The binder covered a mostly helical face of the PTS system cellobiose-specific IIA component from the Terrabacteria group, where charged side chains flank a stretch of leucines, isoleucines and phenylalanines.

Target sequence: MEGLELTCFQIISNVGGARSCFIEAIQQAKAKDFEKAQKSIEEGEAFFTEGHHAHAQLIQSEANGELSNITLLLIHAEDQLMSAEAFKILANEFIDVYKQIG

The starting design, an 83-residue minibinder, laid two helices along this face.

Starting sequence: SEEETKQILKDFLAQKAAEKAGNKAFFLSIASDILELVKDDSEDGKEIKADLDRLEKALDKMLEKQAATWERLHAVLAHQLFQ

The predicted pose of the binder on its target:
């Protein structure tokens, strides 16, 4: 697997894991298990950090002139990163609302 | 072929639009569940409803930014393929 393709798969895999953790956190908050919800947020953030690290490698490759063509795989990786960030933000907000309901 | 490539790009764009719509629907379903728990005109209920309205607007804004970024990336890819 080429370096760019490997980096894109690393992004997709890690931010997919993050997104899943954030969705799980929302469901755990709905069930009033706020301790588990917080642990799921933390796990999701760890996944997100790894995905962001892989994304930084793409930025470095572009800056070095090594990123010659944009592919559908690259676009998919960027889309999944943005999606995971949205899920992270909204999961935290929904957990706060579930806590407010009591 | 060029026509097949254009169709693949159009299908890819449509798939991403559907994913964005699905994500929004997921978050709106959560908001709907919350609103069922807070049906009265109580002070807490009004505050929660206002918070959910704010979250929906924030979600729309985030989805709009994602769509704009997507359109820019798609334009670059199309330029590479059809130069």
């Amino acid at each position: 697997m080429e370096g760019l393709e490997l980096t894109c798969f690393q992004i997709i895999s890690n931010v997919g894991g993050a997104r899943s953790c954030f969705i799980e956190a929302i469901q755990q908050a709905k069930a009033k298990d706020f301790e588990k919800a917080q642990k799921s947020i933390e796990e999701g953030e760890a996944f997100f950090t790894e995905g962001h690290h892989a994304h930084a490698q793409l930025i470095q490759s572009e800056a070095n002139g090594e990123l010659s063509n944009i592919t559908l795989l690259l676009i998919h990786a960027e889309d999944q990163l943005m999606s995971a960030e949205a899920f992270k933000i909204l999961a935290n907000e929904f957990i706060d609302v579930y806590k407010q309901i009591g | 072929s060029e026509e097949e490539t254009k169709q693949i790009l159009k299908d890819f764009l449509a798939q991403k639009a559907a994913e964005k719509a699905g994500n929004k629907a997921f978050f709106l379903s959560i908001a709907s569940d919350i609103l069922e728990l807070v049906k009265d005109d109580s002070e807490d209920g009004k505050e929660i409803k206002a918070d959910l309205d704010r979250l929906e607007k924030a979600l729309d804004k985030m989805l709009e930014k994602q769509a704009a970024t997507w359109e820019r990336l798609h334009a670059v890819l199309a330029h590479q393929l059809f130069q």

All structures and outcomes below were computed, and none was confirmed by experiment.

## Design 1: D33I+Q80R

After D33I+Q80R, the binder was predicted to bind far more loosely than the start. Binder Asp33 had formed a salt bridge with target Lys30, and binder Gln80 had hydrogen-bonded to the backbone of target Ile70. The variant could not be placed reliably, and either polar contact may have mattered.

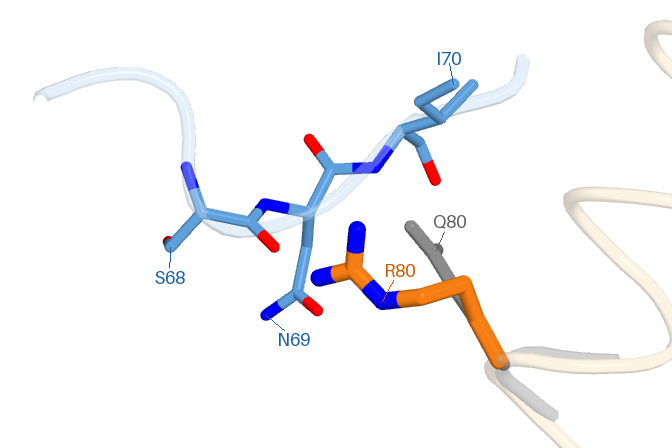
Q80R overlaid on the earlier pose by target Ser68, Asn69 and Ile70, with the old side chain gray, the new one orange and target residues blue. Throughout, dashed lines are the polar contacts of just the one model drawn; the discussion ignores those that don't recur across predictions.

## Design 2: I30V+A58R

Given I30V+A58R, the binder was expected to bind far better. Binder Val30 kept the isoleucine's contacts with target Ile26, Phe94 and Tyr98. Binder Arg58 reached target Glu93 for a salt bridge where alanine had no steady partner, and binder Leu52 settled against target Phe94. The charge pair plausibly helped, though neither mutation was tested alone. Both were carried forward.

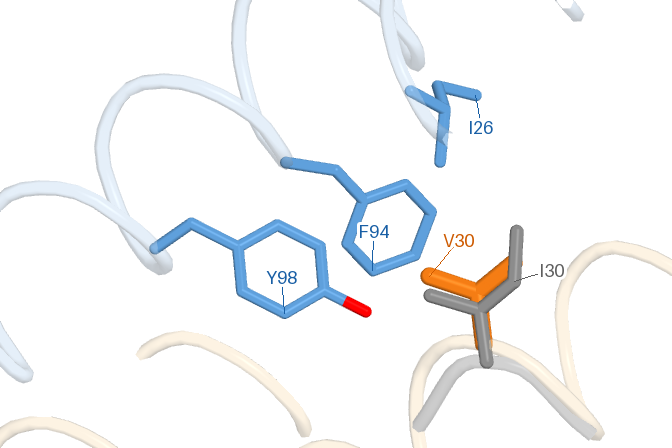
I30V beside target Ile26, Phe94 and Tyr98.

## Design 3: F26V+F27Y

In the F26V+F27Y variant, predicted recognition was far poorer than in the running best. Binder Phe26 had covered target Ile23, Ile26 and Phe87, and binder Phe27 had covered target Phe87, Leu90 and Phe94. No dependable pose emerged. Removing one ring and adding a hydroxyl to the other probably suited this nonpolar patch badly.

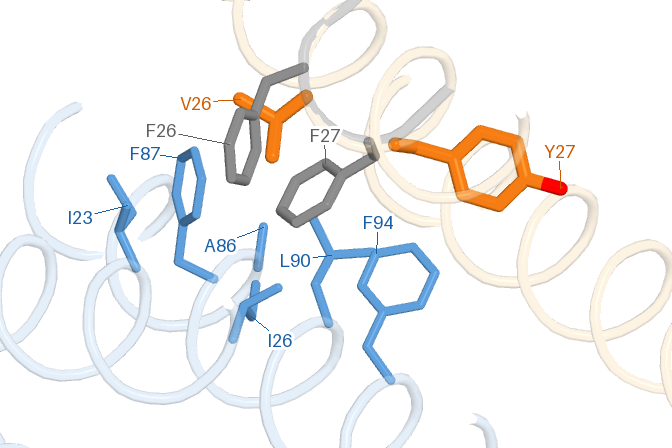
F26V+F27Y among target Ile23, Ile26, Phe87, Leu90 and Phe94.

## Design 4: K16Y

As a result of K16Y, much predicted affinity was lost. Binder Lys16 had made a hydrogen bond to target His76 and a salt bridge with target Asp79. The bulky, neutral tyrosine made neither and only grazed Asp79.

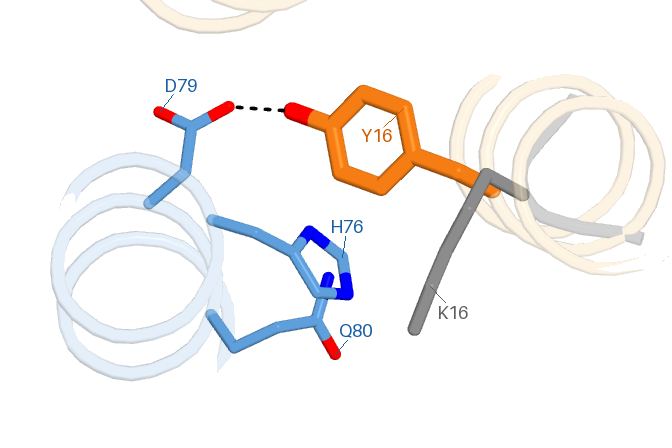
K16Y near target His76, Asp79 and Gln80, with the old binder overlaid on the new pose.

## Design 5: K16H+D33N

Tried K16H+D33N; modelled binding held about steady, and the running best stayed. Binder His16 hydrogen-bonded to target Asp79, while binder Asn33 rested against target Lys30 and hydrogen-bonded to target Tyr98. These polar contacts apparently stood in for the two former salt bridges.

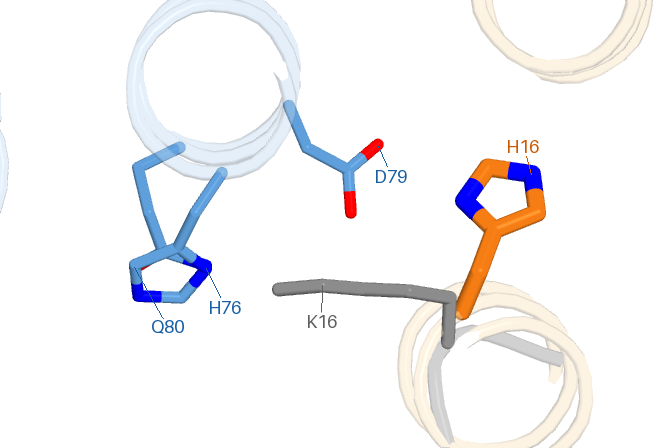
K16H near target His76, Asp79 and Gln80.

## Design 6: L55Q

After L55Q, predicted binding was far looser. Binder Leu55 had lain against target Glu93 and Phe94, but glutamine kept only Glu93. A polar amide was probably a poor replacement for leucine beside the aromatic ring.

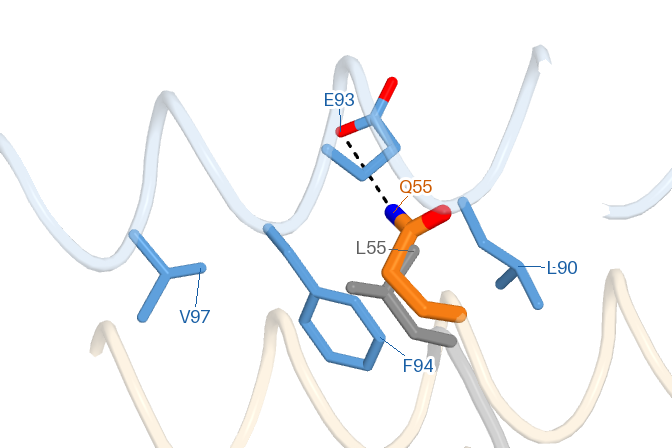
L55Q beside target Leu90, Glu93, Phe94 and Val97.

## Design 7: L9R+D33L

Given L9R+D33L, the binder was expected to bind far worse. Binder Leu9 had only brushed target Leu72, while binder Asp33 had paired with target Lys30. The new complex was too uncertain to interpret, so both the added charge near a leucine and the removed acid remained possible causes.

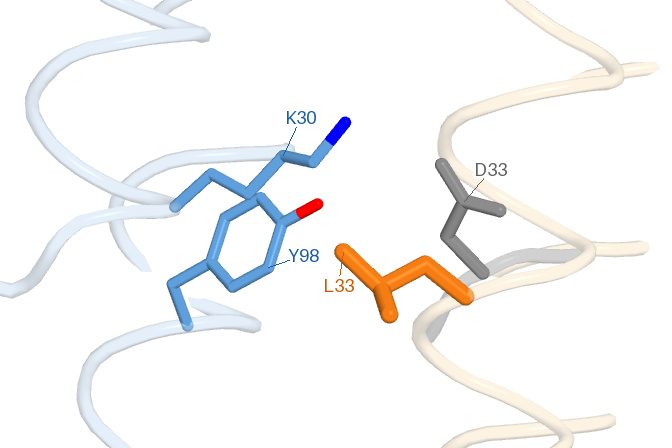
D33L beside target Lys30 and Tyr98.

## Design 8: F12I+F27Y

In the F12I+F27Y variant, computed recognition fell far below that of the running best. Binder Ile12 kept target Leu72 but lost Ile75. Binder Tyr27 kept target Phe94 but lost Phe87 and Leu90. Hydrophobic packing thinned in two places, and either could have been responsible.

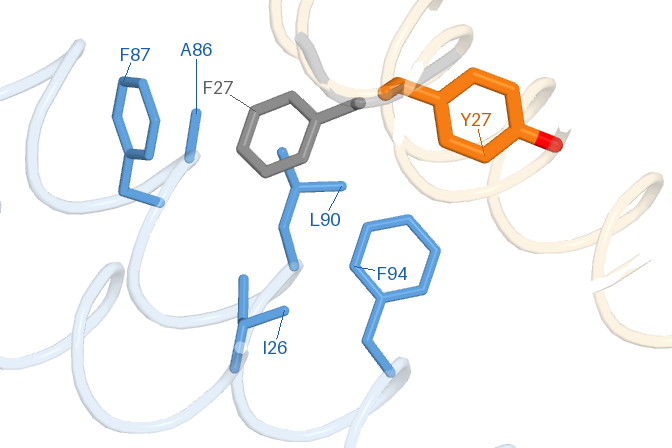
F27Y among target Phe87, Leu90 and Phe94.

## Design 9: K16S+F26W

With K16S+F26W, predicted affinity was essentially neither gained nor lost, and neither mutation was kept. Binder Ser16 gave up the lysine's bonds to target His76 and Asp79. Binder Trp26 added target Leu90 and Phe94 to the phenylalanine's contacts, though binder Val30 and Leu55 lost some packing. The larger ring may have offset the serine, or the lysine may have been dispensable and tyrosine's bulk the problem in design 4.

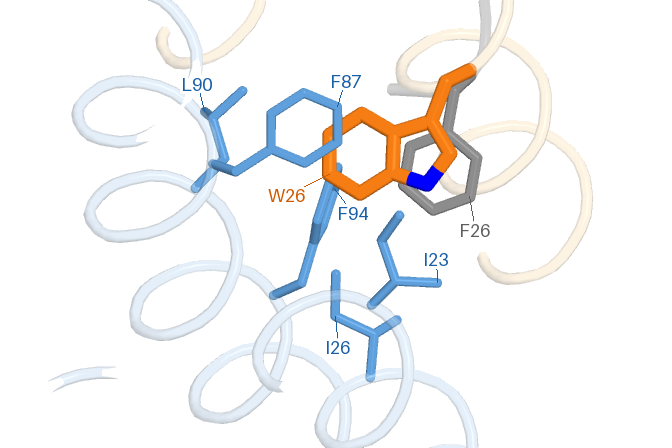
F26W among target Ile23, Ile26, Phe87, Leu90 and Phe94.

## Design 10: F27G+L73I

Tried F27G+L73I; modelled binding dropped steeply. Binder Phe27 had sat on the patch around target Leu90, and binder Leu73 against target Ile75 and Glu78. No trustworthy pose resulted. Glycine removes the ring and tends to destabilize helices, making it a likely cause, although L73I may have contributed.

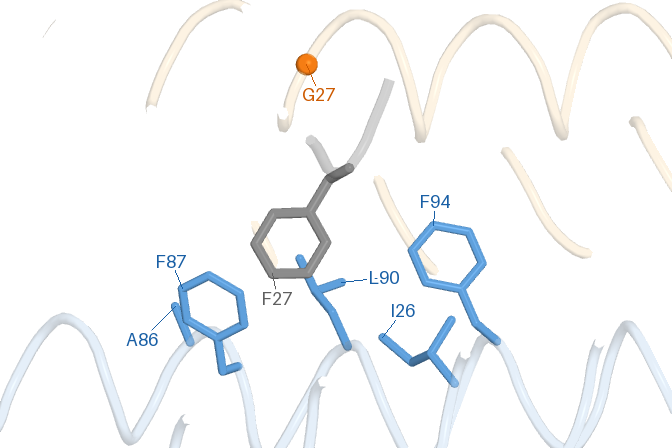
F27G overlaid on the earlier pose by target Phe87, Leu90 and Phe94.

## Design 11: D33W

After D33W, the binder was predicted to bind far more loosely. Tryptophan could not replace binder Asp33's salt bridge with target Lys30, and the variant found no convincing placement. Alongside the paired isoleucine, leucine and asparagine variants, this suggested that the position suited a small polar residue.

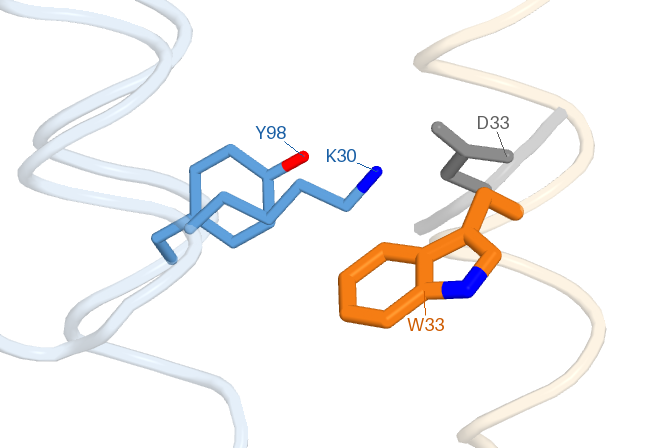
D33W beside target Lys30 and Tyr98.

## Design 12: D51R

Given D51R, the binder was expected to bind better. Binder Asp51 had scarcely reached target Gln100. Arginine hydrogen-bonded to it, lay along target Val97 and formed a salt bridge with target Glu93, while binder Ile48 also gained Val97. Length and positive charge both seemed to suit this acidic edge, and D51R joined the running best.

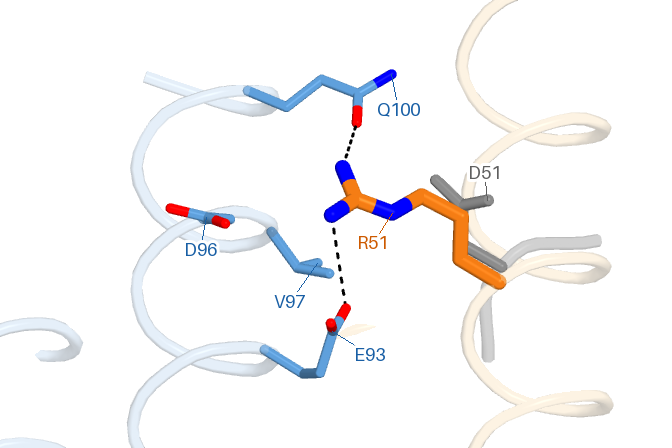
D51R near target Glu93, Asp96, Val97 and Gln100.

## Design 13: I48Y+L77I

In the I48Y+L77I variant, predicted recognition was far poorer. Binder Tyr48 retained target Val97, Gln100 and Ile101, and binder Ile77 added target Ile70 to Leu72 and Ile75, so the local contacts did not explain the result. Losses elsewhere may have counted, including binder Lys20's salt bridge with target Asp79 and binder Glu47's hydrogen bond to target Gln100.

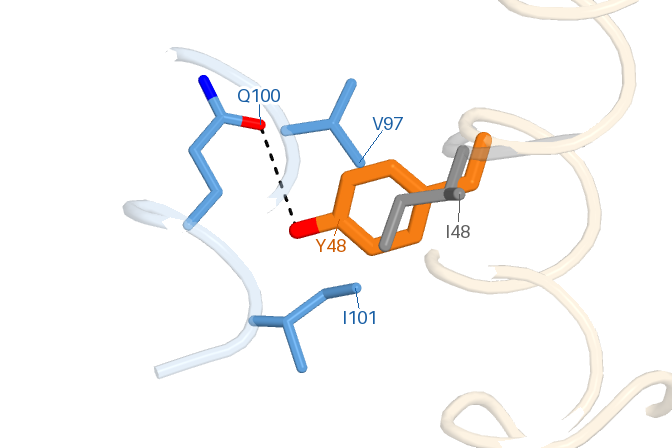
I48Y beside target Val97, Gln100 and Ile101.

## Design 14: F26I+L73I

As a result of F26I+L73I, much computed affinity was lost. Isoleucine at binder position 26 held target Phe87 but no longer reached target Ile23 or Ile26, while binder position 73 still met target Ile75. Reduced coverage by the smaller side chain at 26 was a plausible cause, though polar contacts also shifted elsewhere.

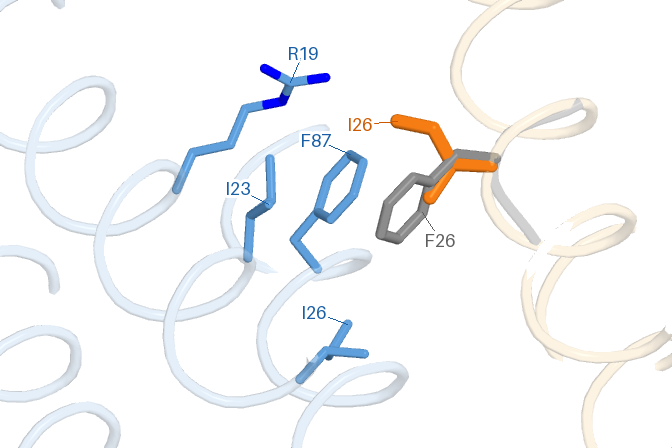
F26I near target Arg19, Ile23, Ile26 and Phe87.

## Design 15: L52Y+Q80Y

Tried L52Y+Q80Y; modelled binding fell sharply. Binder Tyr52 kept target Phe94 and added Val97, but binder Val30, Ile48 and Leu55 each lost packing. Binder Tyr80 merely skimmed target Ile70, losing the glutamine's backbone hydrogen bond and its contact with target Asn69. Either crowding or the missing bond could have been costly.

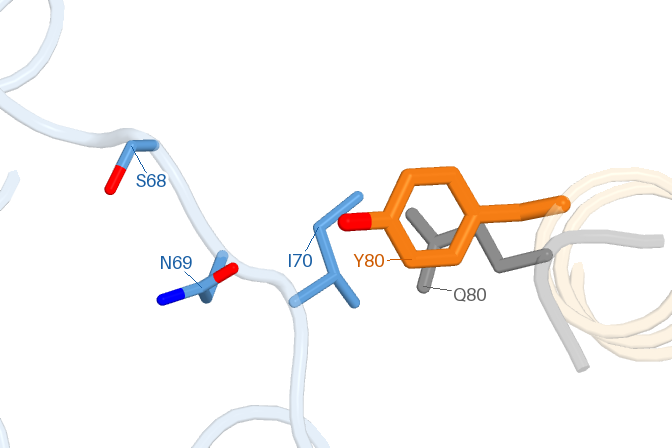
Q80Y by target Ser68, Asn69 and Ile70.

## Design 16: L9F+E47D

After L9F+E47D, predicted binding was looser. Binder Phe9 met target Leu72 more fully than leucine had, and binder Asp47 preserved the hydrogen bond to target Gln100. Neither explained the decline, although binder Lys20 again lost its salt bridge with target Asp79.

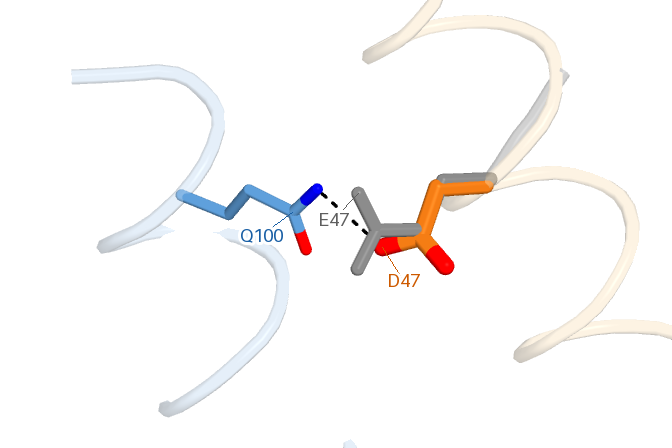
E47D beside target Gln100.

## Design 17: W70V+V76R

Given W70V+V76R, the binder was expected to bind far better. Binder Trp70 had leaned on target Ile75, whereas valine met target Asp79. Binder Arg76 kept the former valine's contact with target Ile70. Binder Lys16 gained packing against target His76, and binder Gln80 lost some against Ile70. Removing the large ring may have let the helices seat better, but the contacts did not settle the cause. Both mutations were kept.

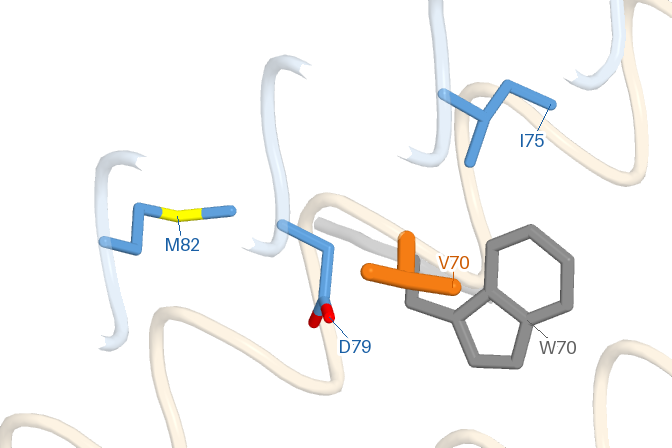
W70V near target Ile75, Asp79 and Met82.

## The resulting binder

Design 17, carrying I30V+D51R+A58R+W70V+V76R, ranked best overall. It was predicted to bind far better than the start, with a confidently modelled interface.

Final sequence: SEEETKQILKDFLAQKAAEKAGNKAFFLSVASDILELVKDDSEDGKEIKARLDRLEKRLDKMLEKQAATVERLHARLAHQLFQ

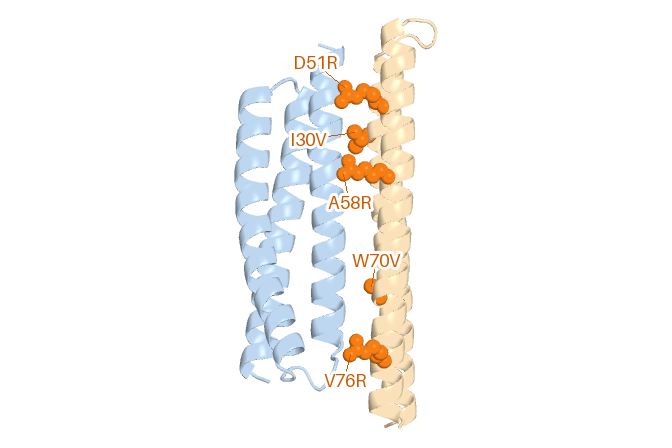
The final complex, with the target pale blue, the binder pale orange and side chains that differ from the start as orange spheres.

The predictions favored a hydrophobic center over target Phe87, Leu90 and Phe94 and their neighbors. On the binder, that meant an aromatic ring at 26, phenylalanine at 27, a compact aliphatic residue at 30 and leucine at 55. Binder Phe12, Leu73 and Leu77 covered a second patch around target Leu72 and Ile75. Of these positions, only 55 was tested alone.

Around that center, the predictions favored polar partners: binder Arg51 toward target Glu93 and Gln100, aspartate or perhaps asparagine at binder 33 by target Lys30, binder Lys20 by target Asp79, and binder Gln80 at the backbone of target Ile70. Binder position 16 suited lysine and tolerated histidine or serine in paired mutations. Binder Arg58, which ended against target Ile89, was favored together with Val30, as was binder Val70 with Arg76.

The predictions argued against tyrosine at binder 16, hydrophobic residues at 33 and glutamine at 55. Less certainly, because the mutations came in pairs, they also disfavored smaller side chains at 26, tyrosine or glycine at 27, and tyrosines at 48, 52 or 80.